Scientist: An arginine stands out on one helix of this site, beside a glycine-rich turn. The target is a nuclear transport factor 2 family protein from an unclassified Nonomuraea, possibly just one domain.

Target sequence: MTKDNNTDNKAIVQRALTELVGTGDVDALAPLLSDDFRHHRPGAAASTKAEWLGAVRAALVPLAGMRVEIDHVLADGDHVVMHSRRQAPDGGPEIVVVDIWRLDGGRIAEAWEVIEPVSQAATNLTWWAAPVR

Starting antibody Fv, heavy chain (HC) and light chain (LC): VH: EVQLVESGGGLVQPKGSLKLSCAASGFTFSDYWMNWVRQAPGKGLEWVARIESKSFDYATYYADSVKDRFTISRDDSQSMLYLQMNNLKTEDTAMYYCVRFGFNWINNRLRFNPDYWGQGTLVTVSA VL: DIQMTQSTSSLSASLGDRVTISCRASQDILNRLNWYQQKPDGTVKVLIYYASRLQSGVPSRFSGSGSGTDYSLTISNLEQEDIATYFCQQFLGRHWTFGGGTKLEIK

Here is the predicted structure of the unmutated complex.
Amino acid sequence: MTKDNNTDNKAIVQRALTELVGTGDVDALAPLLSDDFRHHRPGAAASTKAEWLGAVRAALVPLAGMRVEIDHVLADGDHVVMHSRRQAPDGGPEIVVVDIWRLDGGRIAEAWEVIEPVSQAATNLTWWAAPVR
Amino acid sequence: EVQLVESGGGLVQPKGSLKLSCAASGFTFSDYWMNWVRQAPGKGLEWVARIESKSFDYATYYADSVKDRFTISRDDSQSMLYLQMNNLKTEDTAMYYCVRFGFNWINNRLRFNPDYWGQGTLVTVSA
Amino acid sequence: DIQMTQSTSSLSASLGDRVTISCRASQDILNRLNWYQQKPDGTVKVLIYYASRLQSGVPSRFSGSGSGTDYSLTISNLEQEDIATYFCQQFLGRHWTFGGGTKLEIK
Repeated sequence: MTKDNNTDNKAIVQRALTELVGTGDVDALAPLLSDDFRHHRPGAAASTKAEWLGAVRAALVPLAGMRVEIDHVLADGDHVVMHSRRQAPDGGPEIVVVDIWRLDGGRIAEAWEVIEPVSQAATNLTWWAAPVR
Repeated sequence: EVQLVESGGGLVQPKGSLKLSCAASGFTFSDYWMNWVRQAPGKGLEWVARIESKSFDYATYYADSVKDRFTISRDDSQSMLYLQMNNLKTEDTAMYYCVRFGFNWINNRLRFNPDYWGQGTLVTVSA
Repeated sequence: DIQMTQSTSSLSASLGDRVTISCRASQDILNRLNWYQQKPDGTVKVLIYYASRLQSGVPSRFSGSGSGTDYSLTISNLEQEDIATYFCQQFLGRHWTFGGGTKLEIK
């Protein structure tokens, strides 16, 4: 039952990523999102569709030519999880990104993004080092 | 080595039809977006049409000047790009180039593809 | 469609000179801009993509700069082989457009 839905949902997300980081066509990205789309980041209020598309447009210049490599794409029900590595142009900083996308009626209705800068990954392990001081 | 070889140009009357071909070799054709670009005599370059790869569901886009008259298509099994030109006008007279340009998903990497241009085929539309 | 304007249609310069060719877009194109070289025999190749990225195999005397609506191609230390017409091209979105071209001659 869900195999064809999972394949369709993965394709929708792959197209959205291409519009987001590749062609830079915000006008083509917009119809892939639902009207009530929300984007979430840790520690921030959710962005509306308009707010998020504005942020995407602002980012497209400094990140022009960014490398994107996808390690995993997993789909279950209405959700797609994408695990990727991205590197800013000209050998710039590298990040690891996990995006979780929720689809509804063939459109992306909601997204959650977690970013880990590779240069800070070892420092981030201090969370596990216990706060005994 | 990458090669793009256009053919099918020639002399045709207004309102006539012509089909251009582009034979591609030296790369995995099915992974790449493909374009037609034209240059009228003594003029600049004009993008005509694009067809995207299978990963992008073979989406097609056309310049307004040719929309509804021209049809871009591809045959991935033969590594061929086509341009069917109908209802030709004298302003369609140009050198037509086959151009590899765009994005792909190869080995799960989104990559901008370096341009590669064929040598062109001449279309002359003359009463 | 986005209009691309190269205000200078032709240039003359001497070997060894530094030349700058300008290109203006009718709206912000988010650095989605390529520069092409068309040799006198009609062959075309890309020099610069994403406004500033040098294509593999292109000499480092070519460079691109700019953002928003204003972009430039700079050729330093001109050589005889640089006789060509140079085109800018935007690729924002679905419809792509070229500038009118700037013909470079070496005197």

Colleague: That is target Arg15, numbering each chain sequentially. None of these antibodies has been made or assayed, so structures and binding effects alike are predictions. Each mutant is built on and compared with the reference, the best design so far.

Scientist: What does HC Trp105Phe + HC Asn108Tyr do?

Colleague: Predicted affinity decreases. In the reference's CDR-H3, Trp105 lies against target Gln14, Leu17 and Ile70, while Asn108 hydrogen-bonds to Ile70, backbone to backbone. The mutant has no reliable placement. A smaller ring might underfill the first spot, or tyrosine might crowd the second.

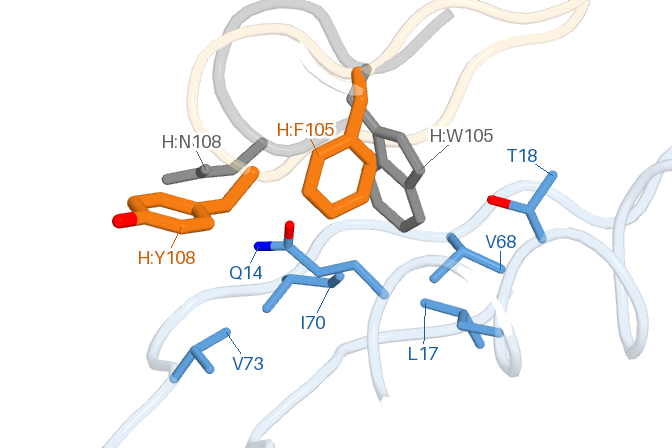
HC Trp105Phe + HC Asn108Tyr near target Gln14, Leu17 and Ile70, with old side chains gray, new ones orange and target residues blue. Dashes in these pictures mark polar contacts in a single prediction; a bond that most other predictions lack is treated as absent in the text.

Scientist: And LC Leu30Ile + LC Arg32Lys, in CDR-L1?

Colleague: That mutant is inferior by the score, and its binding geometry is uncertain. Leu30 normally touches target Leu60 and Val61, and Arg32 hydrogen-bonds to the backbone of target Gly22, Thr23 and Leu60. Lysine keeps the charge but probably cannot span that network, though isoleucine's different branching may also matter.

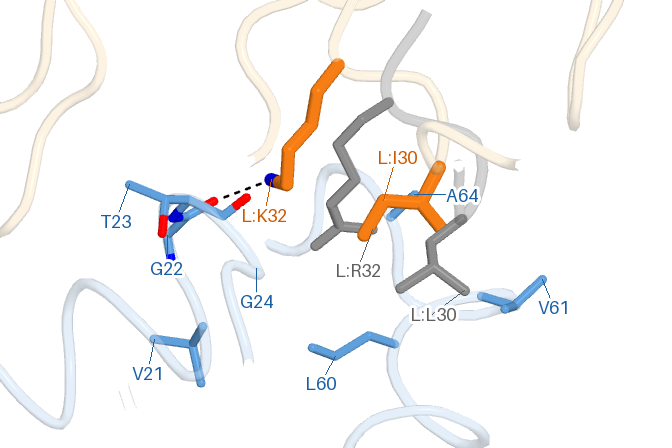
LC Leu30Ile + LC Arg32Lys with target Gly22, Thr23, Leu60 and Val61.

Scientist: How does HC Leu110Phe fare?

Colleague: It is predicted to boost binding and becomes the reference. This CDR-H3 residue keeps leucine's contact with target Thr18 and its backbone bond to Val68, and now also reaches Val21 and Gly22. The broader ring seems to cover more nonpolar surface at the helix end.

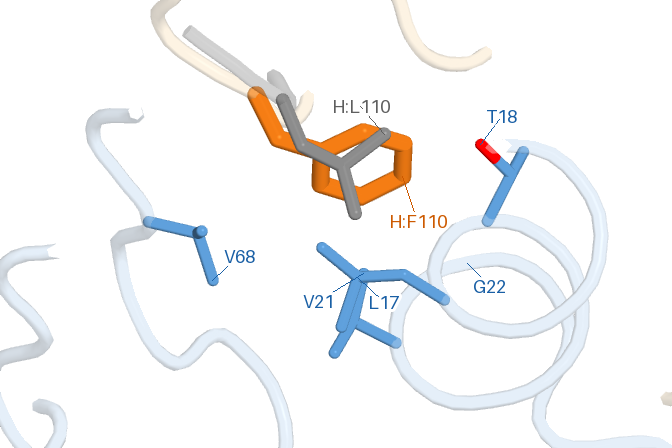
HC Leu110Phe beside target Thr18, Val21, Gly22 and Val68.

Scientist: What about HC Ser55Leu + HC Asp115Asn?

Colleague: Predicted affinity is essentially unchanged, so the reference stays. In CDR-H2, Ser55 has no steady contact, whereas leucine meets target Ala11 and Gln14 and makes a backbone hydrogen bond with Arg15. HC Asp57 also pairs with Arg15. Position 115, in CDR-H3, stays off the target. Extra contacts need not bring a net gain.

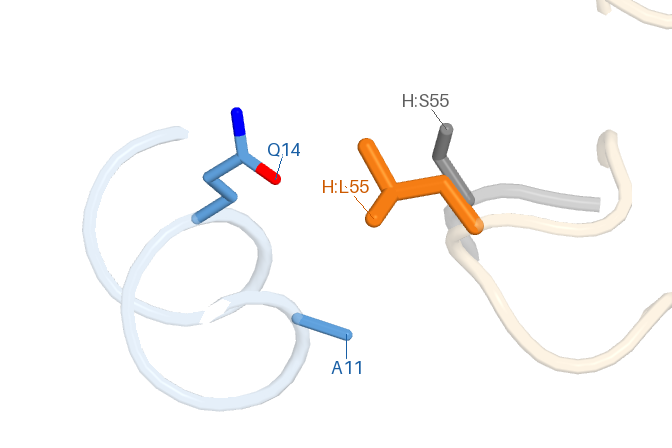
HC Ser55Leu near target Ala11 and Gln14, with the old binder laid onto the new pose.

Scientist: What happens with HC Asn108Lys + LC Leu30Pro?

Colleague: Predicted binding is much weaker, with no trustworthy pose. In the reference, Asn108 sits against target Ile70 and Leu30 against Arg57, Leu60 and Val61. Lysine might be repelled by target Lys10, and proline could distort CDR-L1, but the two effects cannot be separated.

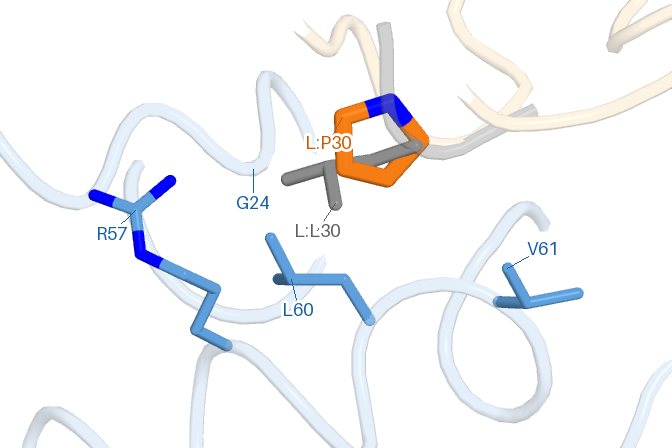
LC Leu30Pro with target Arg57, Leu60 and Val61.

Scientist: And LC Leu30Glu + LC Arg53Ile?

Colleague: Predicted affinity decreases sharply, and the complex is again unresolved. Glutamate puts a charge where leucine meets the greasy target Leu60 and Val61. In CDR-L2, isoleucine cannot reproduce Arg53's salt bridge with target Asp90 or its hydrogen bond to the Ala64 backbone. Either could be costly.

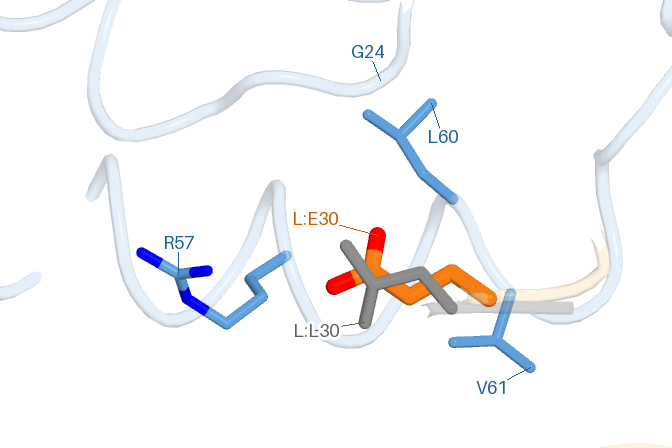
LC Leu30Glu facing target Arg57, Leu60 and Val61.

Scientist: What does HC Arg109Tyr do alone?

Colleague: It is predicted to diminish binding. In the reference, this CDR-H3 arginine forms a salt bridge with Glu69 on a target strand. The mutant gives no dependable pose, but losing the charge and flexible reach is a plausible cause.

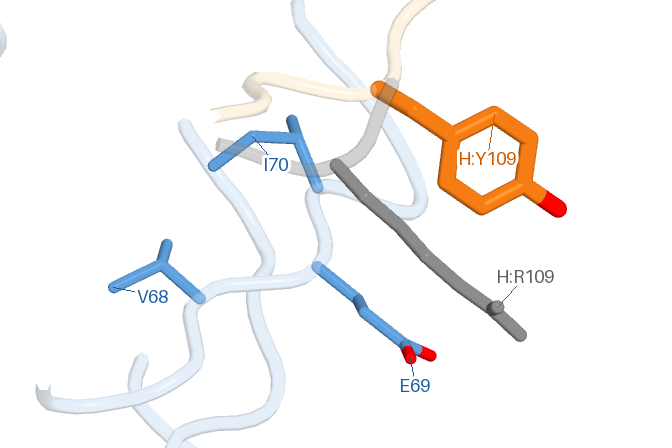
HC Arg109Tyr alongside target Val68, Glu69 and Ile70.

Scientist: How about HC Asn108Asp + LC Asn31Ala?

Colleague: This pair is far superior by the score and becomes the reference. Residue 108 leaves target Ile70 to form a salt bridge with Lys10, hydrogen-bond to Gln14 and touch Val73. In CDR-L1, residue 31 trades target Val61 for Ala64. HC Trp105 gains a bond to the target Gln14 backbone, and LC Arg32 switches from target Leu60 to Leu20. The new charge pair is an appealing explanation, but alanine may contribute.

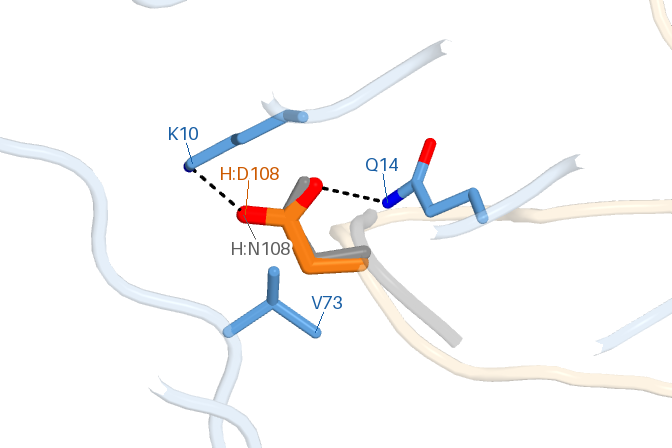
HC Asn108Asp with target Lys10, Gln14 and Val73, the old binder laid onto the new pose.

Scientist: What comes of HC Phe56Ile + LC Phe91Val?

Colleague: Predicted binding is far weaker. In CDR-H2, Phe56 covers target Arg15 and Thr18, whereas isoleucine contacts Gln14 and Arg15. In CDR-L3, Phe91 grazes target Gly22 and Thr23, and valine only Thr23. HC Phe103 also loses target Thr18 and Thr23, suggesting that the lost rings help seat neighbouring loops.

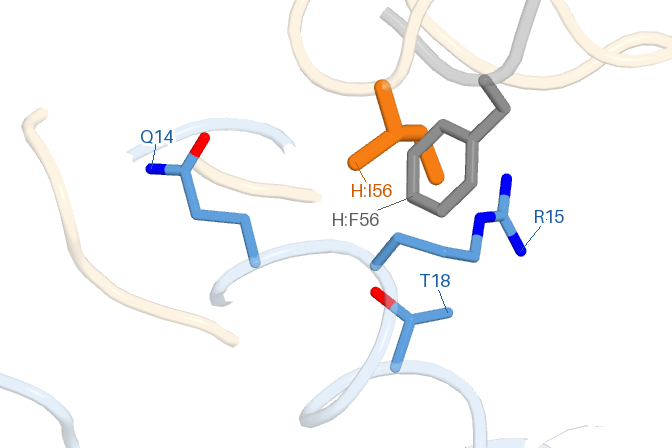
HC Phe56Ile against target Gln14, Arg15 and Thr18.

Scientist: And HC Phe56Leu + HC Asp108Asn?

Colleague: The mutant is markedly inferior by the score. Leucine still reaches target Arg15 and Thr18, but neutral Asn108 gives up Lys10 and Gln14 and returns to Ile70. HC Trp105 loses its bond to the Gln14 backbone too. This fits a role for the negative charge, although losing the ring that lies against Arg15 could also hurt.

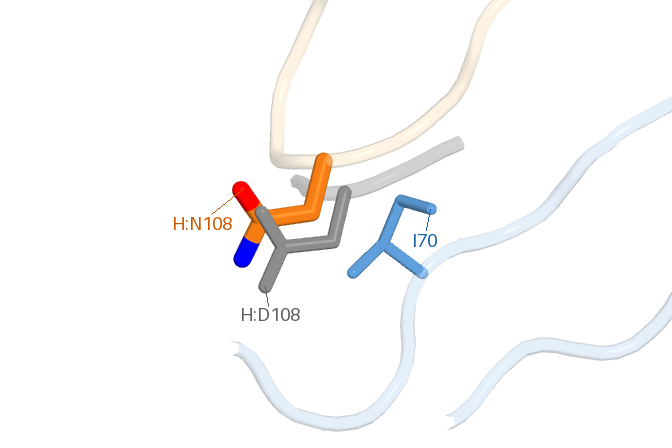
HC Asp108Asn near target Ile70, with the old binder laid onto the new pose.

Scientist: What about HC Trp105Met + LC Leu92Ile?

Colleague: Predicted affinity decreases steeply, and no convincing pose emerges. In the reference, Trp105 combines nonpolar packing with hydrogen bonds to target Thr18 and the Gln14 backbone. Methionine has neither its flat surface nor its ring NH. The CDR-L3 replacement may also disturb Leu92's fit against target Gly24.

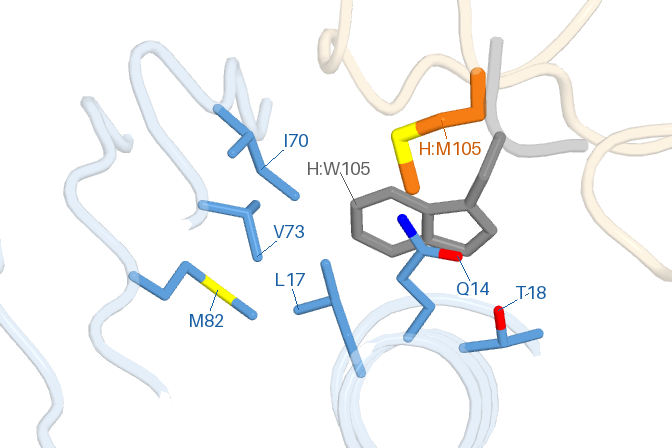
HC Trp105Met among target Gln14, Leu17, Thr18 and Ile70.

Scientist: How does HC Phe101Met + LC Trp96Ser come out?

Colleague: It is predicted to diminish binding greatly. These CDR-H3 and CDR-L3 positions make no steady target contact before or after, and other residues even gain some, so the contacts don't explain it. Perhaps the rings support the loops from within.

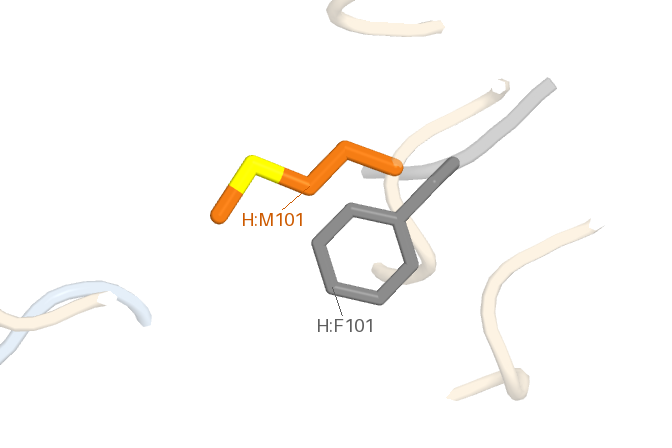
HC Phe101Met, with no target residue close enough to draw.

Scientist: And HC Arg111Glu?

Colleague: Predicted binding is about the same, and the reference stands. Neither side chain engages the target steadily, which probably explains why this CDR-H3 position tolerates reversing its charge.

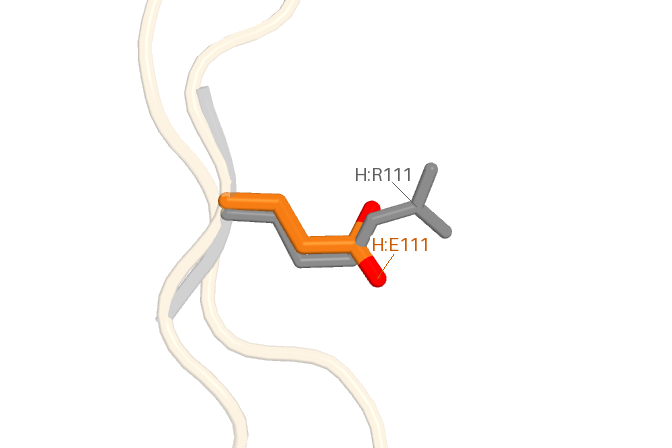
HC Arg111Glu, with no target residue within drawing range.

Scientist: What does HC Phe112Ile + LC Gly93Arg do?

Colleague: Predicted affinity increases, and both replacements are kept. In CDR-L3, Arg93 retains glycine's backbone bond with target Thr23 and adds contact with Asp25, whose acidity may suit it. Residue 112, in CDR-H3, makes no steady contact either way, but HC Trp105 now reaches target Met82. An indirect contribution from isoleucine therefore remains possible.

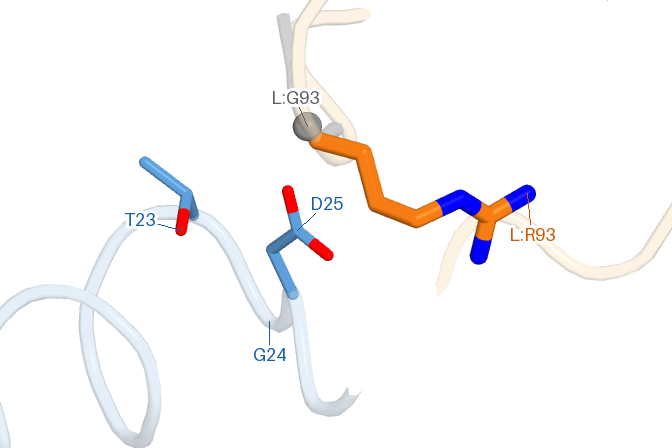
LC Gly93Arg beside target Thr23, Gly24 and Asp25.

Scientist: Which design is best overall?

Colleague: That one, combining HC Asn108Asp + HC Leu110Phe + HC Phe112Ile + LC Asn31Ala + LC Gly93Arg. It is far superior to the start by the score, with a confidently modelled interface.

Final sequence: VH: EVQLVESGGGLVQPKGSLKLSCAASGFTFSDYWMNWVRQAPGKGLEWVARIESKSFDYATYYADSVKDRFTISRDDSQSMLYLQMNNLKTEDTAMYYCVRFGFNWINDRFRINPDYWGQGTLVTVSA VL: DIQMTQSTSSLSASLGDRVTISCRASQDILARLNWYQQKPDGTVKVLIYYASRLQSGVPSRFSGSGSGTDYSLTISNLEQEDIATYFCQQFLRRHWTFGGGTKLEIK

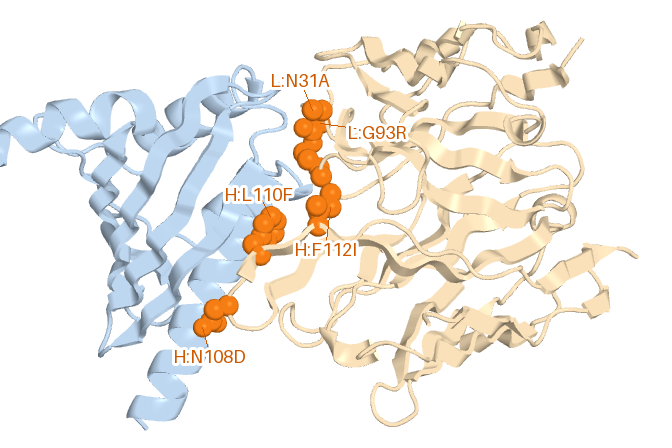
The whole final complex, target pale blue and binder pale orange, with side chains that differ from the start as orange spheres.

Scientist: So what does this target want from a binder?

Colleague: The predictions favor large aromatics along the helix: HC Trp105 by target Gln14 and Leu17, HC Phe110 on Thr18 and Val21, and HC Phe56 on Arg15. They favor an acid at HC 108 facing target Lys10, and arginine at HC 109 along the strand.

On the other side, they favor LC Leu30 against target Leu60 and Val61, LC Arg32 and Arg53 donating hydrogen bonds to target backbone, and LC Arg93 near target Asp25. Only the preferences at HC 109 and 110 rest on single replacements, so the others are more tentative.

They argue against shrinking those aromatics, putting lysine or tyrosine at HC 108, or placing proline or a charge at LC 30. They also caution against stripping rings such as HC Phe101 and LC Trp96 merely because they do not touch the target.